Side-chain replacements in a minibinder against a stress-response A/B barrel protein

The binder covers a mostly helical surface on a stress-response A/B barrel domain-containing protein from Verrucomicrobiota. Aromatic and small nonpolar side chains lie there among charged ones, and a loop adds a serine and a tyrosine.

Target sequence, possibly one domain of the protein: MIHNVYFWLKKEVTAEQRATFESELKLLPKISYLASGAVGKPAATEARPVTDHSFDYSLSLTFKTMAEHVFYQGDCPDHKRFVDKCKPLFEKVIVYDTEELA

Starting minibinder, 91 residues: STEEDLEEIRRLAERLARRYDEDWGRPFRRAYEIRRALYEGRQSRGERRMEMEVADVMIQHLREKAREENDEELARLAELTARVLQRVRRQ

This is the structural model for those sequences.
Amino acid sequence: MIHNVYFWLKKEVTAEQRATFESELKLLPKISYLASGAVGKPAATEARPVTDHSFDYSLSLTFKTMAEHVFYQGDCPDHKRFVDKCKPLFEKVIVYDTEELA
Amino acid sequence: STEEDLEEIRRLAERLARRYDEDWGRPFRRAYEIRRALYEGRQSRGERRMEMEVADVMIQHLREKAREENDEELARLAELTARVLQRVRRQ
């Protein structure tokens, strides 16, 4: 199961707040029980009608089980820390949770 | 006994929550609440199975945190939680 998140930060976010967001976001892929994780920003790919470069940051976390995702969302201290520190900076967040196609 | 382990889990969770006050207090207290509820049989079969799987994830994560912090009380909490969960599984 892959948890994909795209963040748009508020326009008034300062350079210092942006640096804090980046440092906190980089901690999430290091969570011990993940199968894999990555963080990013819009890549310099060709602008096309189907390409959305408007987000500021991305997060991709792969969970081995639904229980890992339930723990991440409900009780994981690493996730709680991120939300507590970074949620005030969010303008918009979009989540695409996917399961492997059989 | 399970009751003695649950009481020690409660005390460790409170102490560790104060030690790691910004981020870890909820999962430490949740460990106690989940274990108490599982032990007392207050959940449906489906809820019980999911909660046990989530608790296994928590135990794994607590062991890793204990190793990273070199914190013997975190390690103790993880092992007590695992012990109580094993007893619940045998029921």

Binder helix 3 lies against target Ser32, Tyr33 and the stretch from Ala67 to Phe71, while helix 2 meets target Asp75 and Pro77. None of these binders has been made or assayed; structures and binding effects alike are predictions. Each round modifies the running best, initially the starting design, and every replacement is in the binder.

Round 1. The replacements p.Val54Phe and p.Met58Phe alter two residues touching target Phe71; the valine also meets target Ala67 and Val70. Predicted affinity is far lower, and no reliable binding arrangement emerges. Two added rings may crowd this patch.

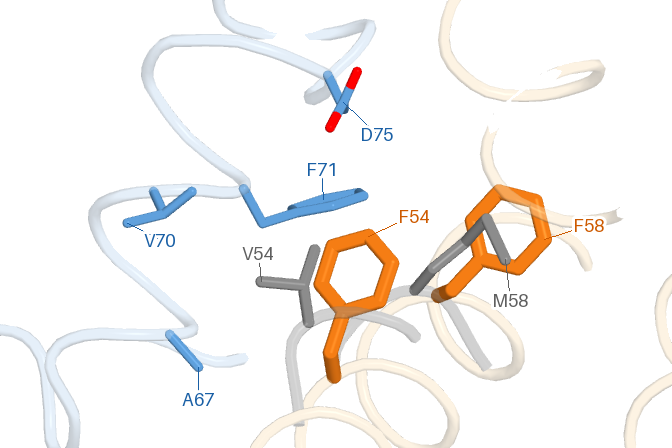
The replacements p.Val54Phe and p.Met58Phe, with old side chains gray, new ones orange, and target Ala67, Val70, Phe71 and Asp75 blue. In every panel, a dashed line is a polar contact in that particular model; a bond that most other predictions lack is treated as absent in the text.

Round 2. Binder Val57, nestled among target Tyr33, Ala67, Glu68 and Phe71, is lengthened by p.Val57Leu. This is predicted to weaken binding greatly. The binder cannot be placed with confidence, suggesting that the site suits valine's compact, beta-branched shape.

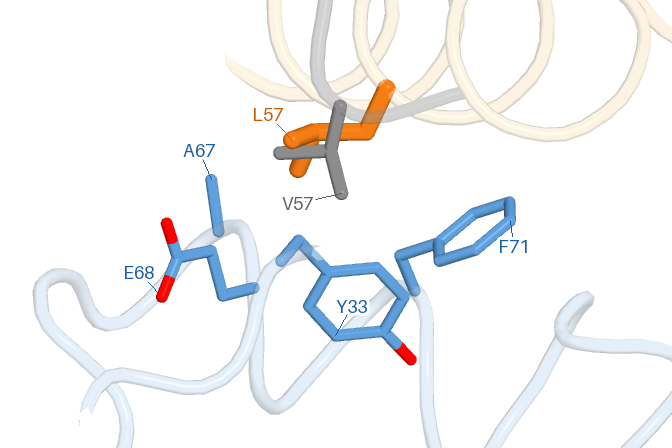
The p.Val57Leu site with target Tyr33, Ala67, Glu68 and Phe71.

Round 3. Here p.Val57Tyr changes the same valine, while p.His61Trp removes a histidine that hydrogen-bonds to target Ser32 and Asp78 and touches Tyr33 and Phe71. The pair comes out behind in the prediction. The tyrosine adds hydrogen bonds to target Thr65 and Glu68; the tryptophan keeps Phe71 and Asp78 and gains Pro77, but leaves Ser32 and Tyr33. The lost loop contacts may outweigh the additions.

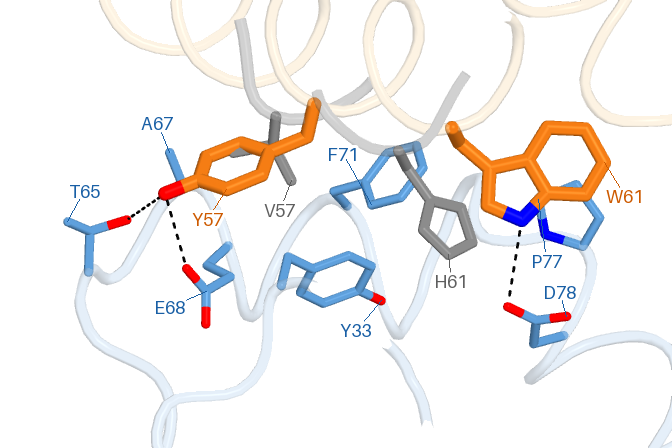
The replacements p.Val57Tyr and p.His61Trp beside target Tyr33, Thr65, Glu68, Phe71 and Asp78.

Round 4. Binder Pro27 rests on target Pro77, and p.Pro27Lys gives it a long, positive side chain. The change is expected to hurt considerably. No dependable complex is modelled, but repulsion from binder Arg26 and Arg30 or target Lys80 is a possible cause.

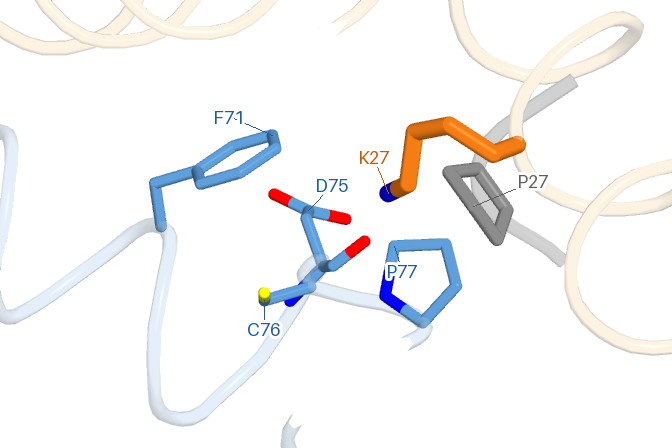
The p.Pro27Lys site with target Phe71, Asp75, Cys76 and Pro77.

Round 5. The replacement p.Arg30Lys alters the salt-bridge partner of target Asp75, alongside p.Val57Leu next to target Tyr33 and Phe71. Predicted affinity falls sharply, and the binder's placement is uncertain. The leucine alone already does this, so the lysine's effect is unknown.

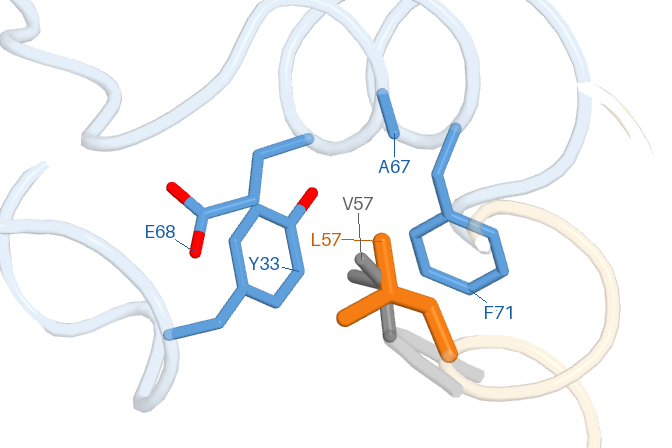
The replacement p.Val57Leu among target Tyr33, Ala67, Glu68 and Phe71.

Round 6. With p.Val57Arg, a positive residue replaces the valine touching target Glu68 and its nonpolar neighbours. The variant comes out far behind in the prediction, without a trustworthy bound structure. Arginine could in principle pair with the glutamate, but is probably too long and polar for the site.

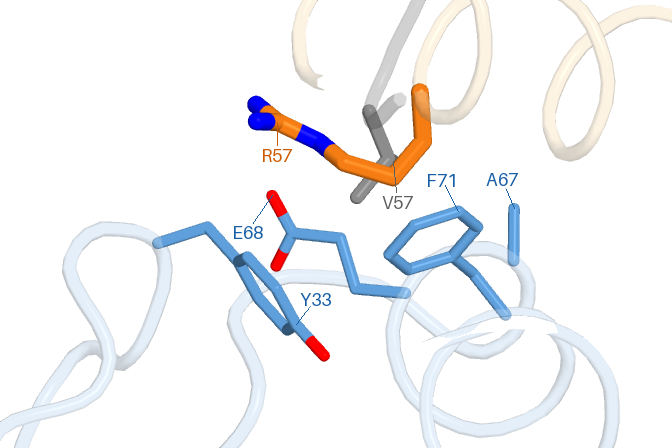
The p.Val57Arg site with target Tyr33, Ala67, Glu68 and Phe71.

Round 7. The replacements p.Pro27Trp and p.Gln60Ile change residues lying against target Pro77 and Tyr33, respectively. Together they are predicted to weaken binding. The tryptophan spreads over target Phe71, Asp75 and Pro77, whereas the isoleucine only grazes Ser32 and Tyr33. Looser packing at the loop may be responsible, though neither replacement is isolated.

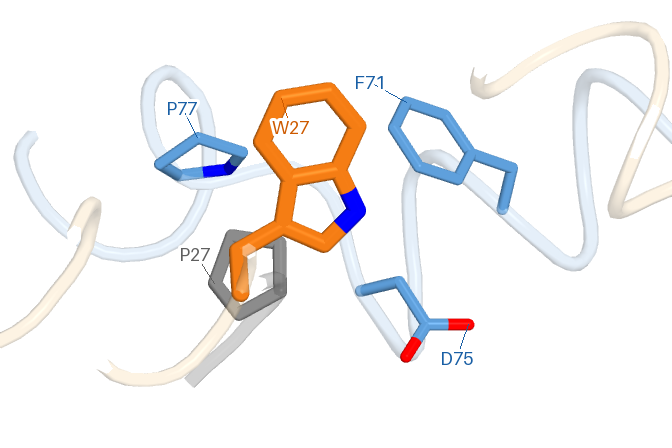
The replacement p.Pro27Trp beside target Phe71, Asp75 and Pro77.

Round 8. Both residues changed by p.Val54Met and p.Met58Ala touch target Phe71. Predicted affinity is lower. The alanine still meets that ring, but the new methionine reaches only target Ala67 and Val70, and binder Val57 loses target Ala67. The original pair seems to fit this patch more closely.

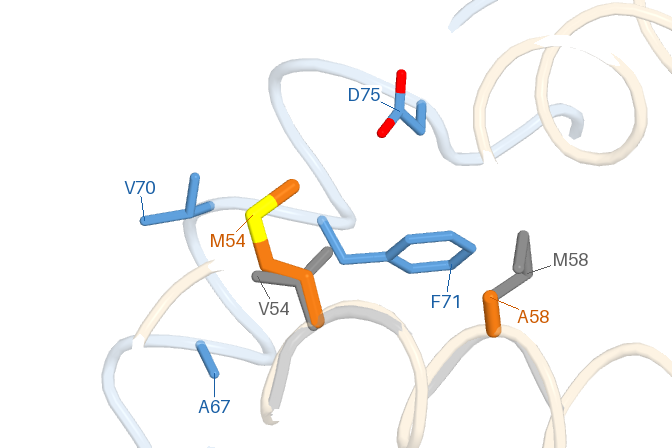
The replacements p.Val54Met and p.Met58Ala with target Ala67, Val70, Phe71 and Asp75.

Round 9. Binder Glu64, which contacts target Ser32, becomes nonpolar through p.Glu64Leu. This is expected to hurt. Leucine keeps the serine contact, while binder Gln60 parts from target Tyr33, so the cost may come from a small shift along the loop.

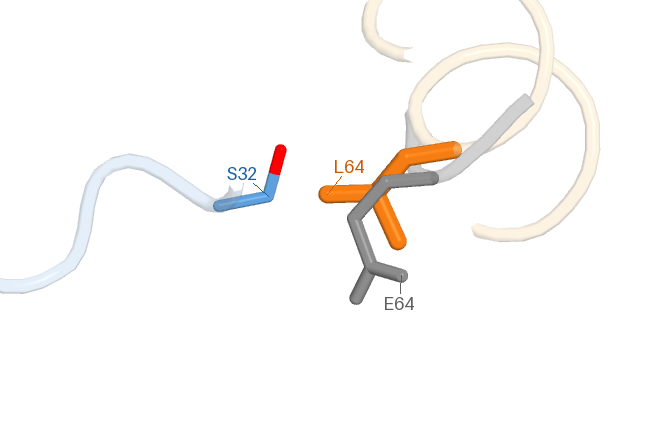
The p.Glu64Leu site beside target Ser32.

Round 10. Next, p.Val57Arg and p.His61Lys replace two residues that both lie against target Tyr33 and Phe71. Binding is predicted to weaken severely, with no well-defined complex. The arginine suffices for such a result in round 6, so the lysine cannot be judged.

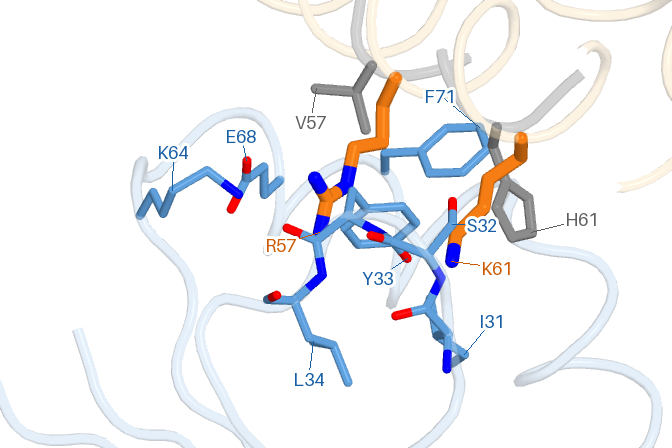
The replacements p.Val57Arg and p.His61Lys, overlaid on the earlier design's pose, near target Ser32, Tyr33, Glu68 and Phe71.

Round 11. The replacement p.Met58Phe, at a contact with target Phe71, accompanies p.His61Glu, which removes the histidine bonded to target Ser32 and Asp78. Predicted affinity is much lower. The new contacts cannot be read reliably, but a glutamate near target Asp78 would plausibly be repelled.

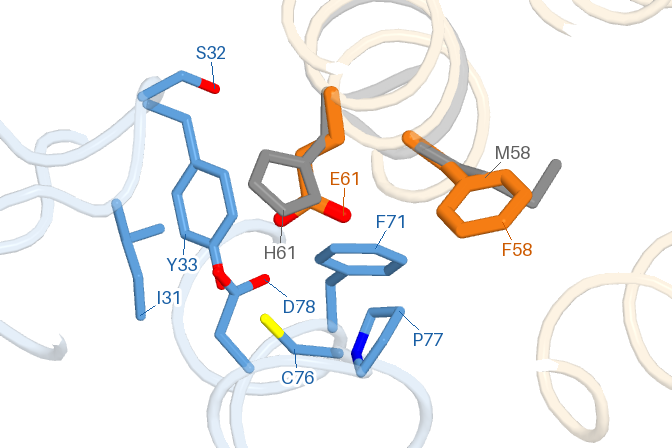
The replacements p.Met58Phe and p.His61Glu, overlaid on the earlier design's pose, near target Ser32, Tyr33, Phe71 and Asp78.

Round 12. Both valines covering target Ala67 and Phe71 are shortened, by p.Val54Ala and p.Val57Ala. The prediction puts this variant far behind and leaves its placement unresolved. Alanines probably bury too little nonpolar surface. The starting design remains the running best.

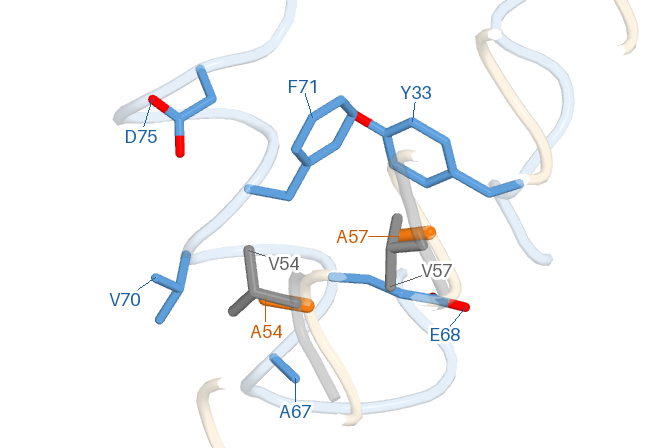
The replacements p.Val54Ala and p.Val57Ala with target Tyr33, Ala67, Val70 and Phe71.

Round 13. The replacement p.Arg42Gly falls in a binder loop, where the arginine has no lasting contact with the target. It is predicted to strengthen binding and joins the running best. Glycine makes no lasting contact either, so the interface does not explain the gain; its backbone freedom may ease the turn between helices.

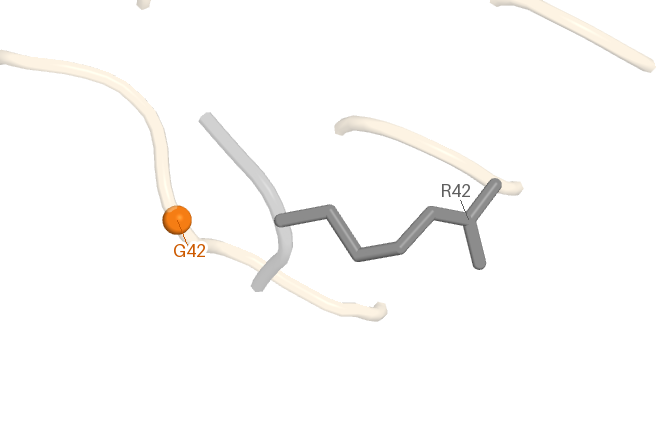
The p.Arg42Gly site, with no target residue near enough to draw.

Round 14. The replacements p.Pro27Glu and p.Glu64Phe alter contacts with target Pro77 and Ser32, respectively. The pair comes out ahead in the prediction, and both are carried forward. The glutamate touches target Phe71 as well as Pro77, and the phenylalanine retains Ser32. Binder Asp23 also gains target Lys80, and binder His61 gains target Pro77. Broader packing may explain the result, but neither replacement can take sole credit.

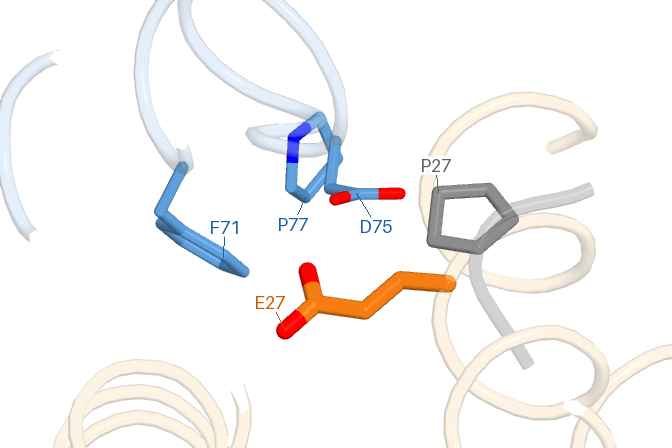
The replacement p.Pro27Glu beside target Phe71, Asp75 and Pro77.

Round 15. With p.Glu27Arg, the charge beside target Phe71 and Pro77 is reversed, while p.Glu53Asp shortens a residue that just brushes target Ala67. Predicted affinity drops steeply. The arginine forms a salt bridge and a backbone hydrogen bond with target Asp75, and the aspartate still brushes Ala67. However, the arginine leaves target Phe71, and binder His61 loses target Pro77. That packing may matter more than the charge pair, although the aspartate could also contribute.

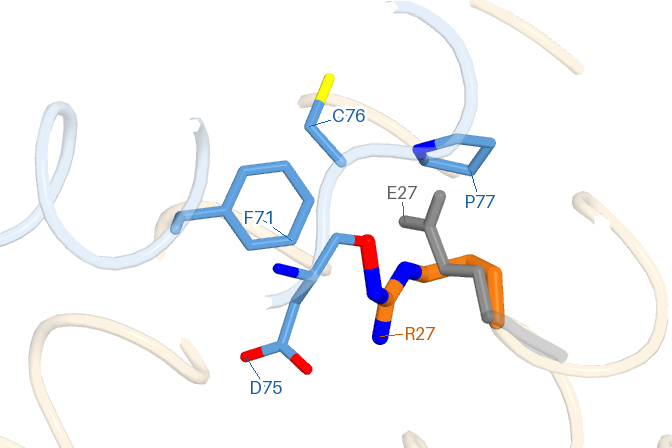
The p.Glu27Arg site with target Phe71, Asp75, Cys76 and Pro77.

Round 16. Binder Glu53, at the fringe of target Ala67, is enlarged by p.Glu53Trp. This is expected to hurt greatly, and no convincing complex results. The glutamate's faint contact offers little explanation; perhaps the bulky ring disturbs how helix 3 seats.

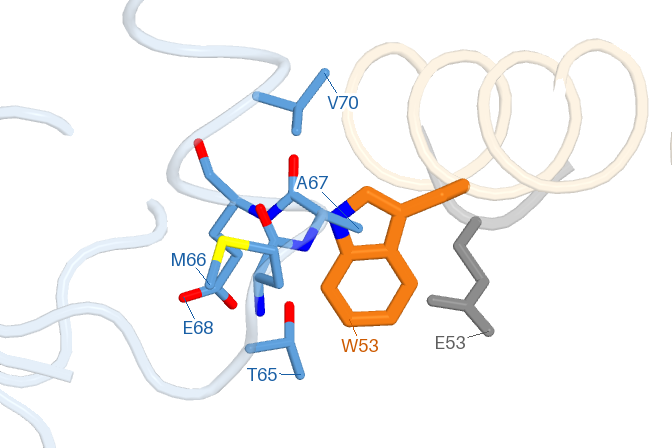
The replacement p.Glu53Trp, overlaid on the earlier design's pose, near target Met66, Ala67 and Val70.

Round 17. The replacement p.Asp23Tyr changes a residue that touches target Pro77 and Lys80 and lies near the like-charged Asp84; p.Phe64Tyr adds a hydroxyl to the ring on target Ser32. Predicted affinity is higher, and both enter the running best. Binder Tyr23 covers target Pro77, Lys80, Arg81 and Asp84 and hydrogen-bonds to the last, while binder Tyr64 keeps its serine contact. Exchanging repulsion for packing and a hydrogen bond is a plausible reason, though the two replacements are not separated.

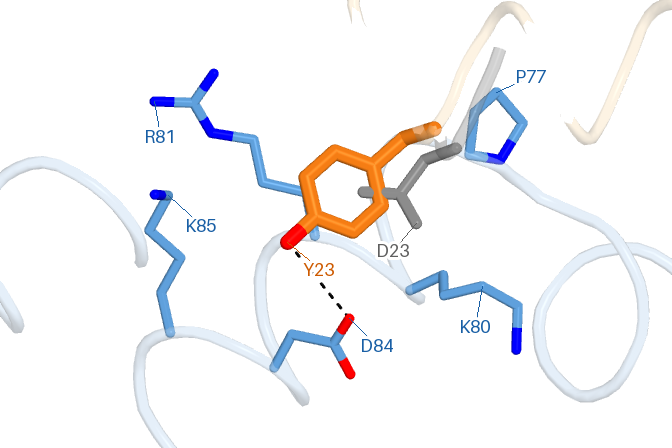
The replacement p.Asp23Tyr with target Pro77, Lys80, Arg81 and Asp84.

Round 18. The tyrosine bonded to target Asp84 is changed by p.Tyr23Leu, together with p.Met58Phe at target Phe71. The combination is predicted to weaken binding and is not kept. Leucine retains target Pro77, Lys80 and Arg81 but not Asp84; the phenylalanine still meets Phe71, and binder His61 loses target Pro77. Either the missing hydrogen bond or crowding by the new ring could account for this.

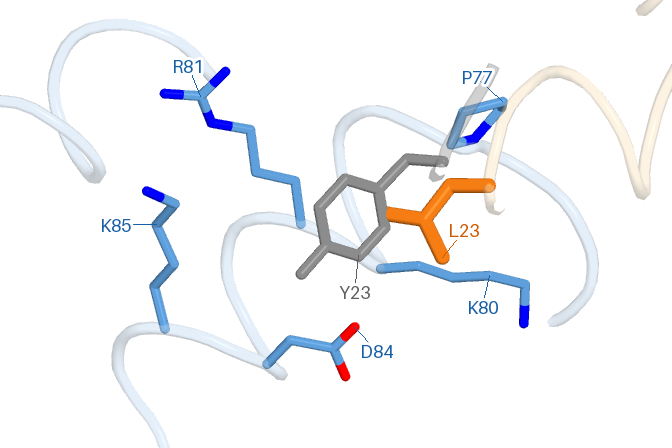
The p.Tyr23Leu site with target Pro77, Lys80, Arg81 and Asp84.

The best design overall comes from round 17 and carries p.Asp23Tyr, p.Pro27Glu, p.Arg42Gly and p.Glu64Tyr relative to the start. Its predicted affinity is far higher than the starting design's, and its interface is modelled with confidence.

Final sequence: STEEDLEEIRRLAERLARRYDEYWGREFRRAYEIRRALYEGGQSRGERRMEMEVADVMIQHLRYKAREENDEELARLAELTARVLQRVRRQ

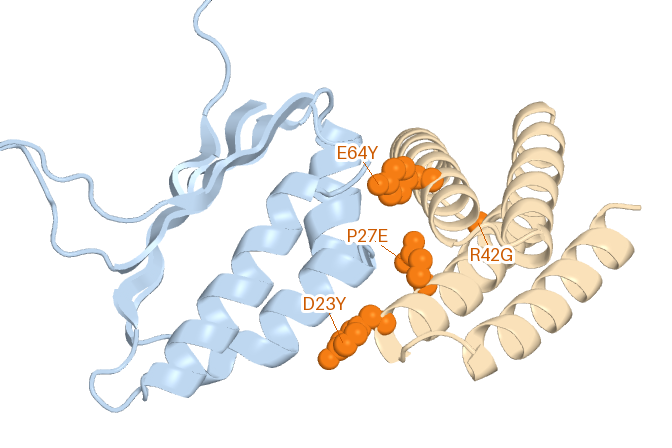
The final complex, with the target pale blue, the binder pale orange and side chains that differ from the start as orange spheres.

Against this target, the predictions favor a closely fitted nonpolar core on helix 3: binder Val54, Val57 and Met58 around target Phe71, with binder His61 hydrogen-bonding to target Ser32 and Asp78. Around that core, they favor binder Tyr23 reaching target Asp84, Glu27 against target Phe71 and Pro77, and an aromatic residue at position 64 on target Ser32, each supported only by paired replacements. Binder Arg30 retains its salt bridge to target Asp75, and glycine is preferred at loop position 42.

The predictions argue against leucine or arginine at binder position 57, positive charge at 27, tryptophan at 53 and leucine at 64. They also disfavor shrinking both core valines, and every combination tried that replaces binder Val54, Met58 or His61. Extra hydrogen bonds or salt bridges appear worthwhile only where the existing packing survives.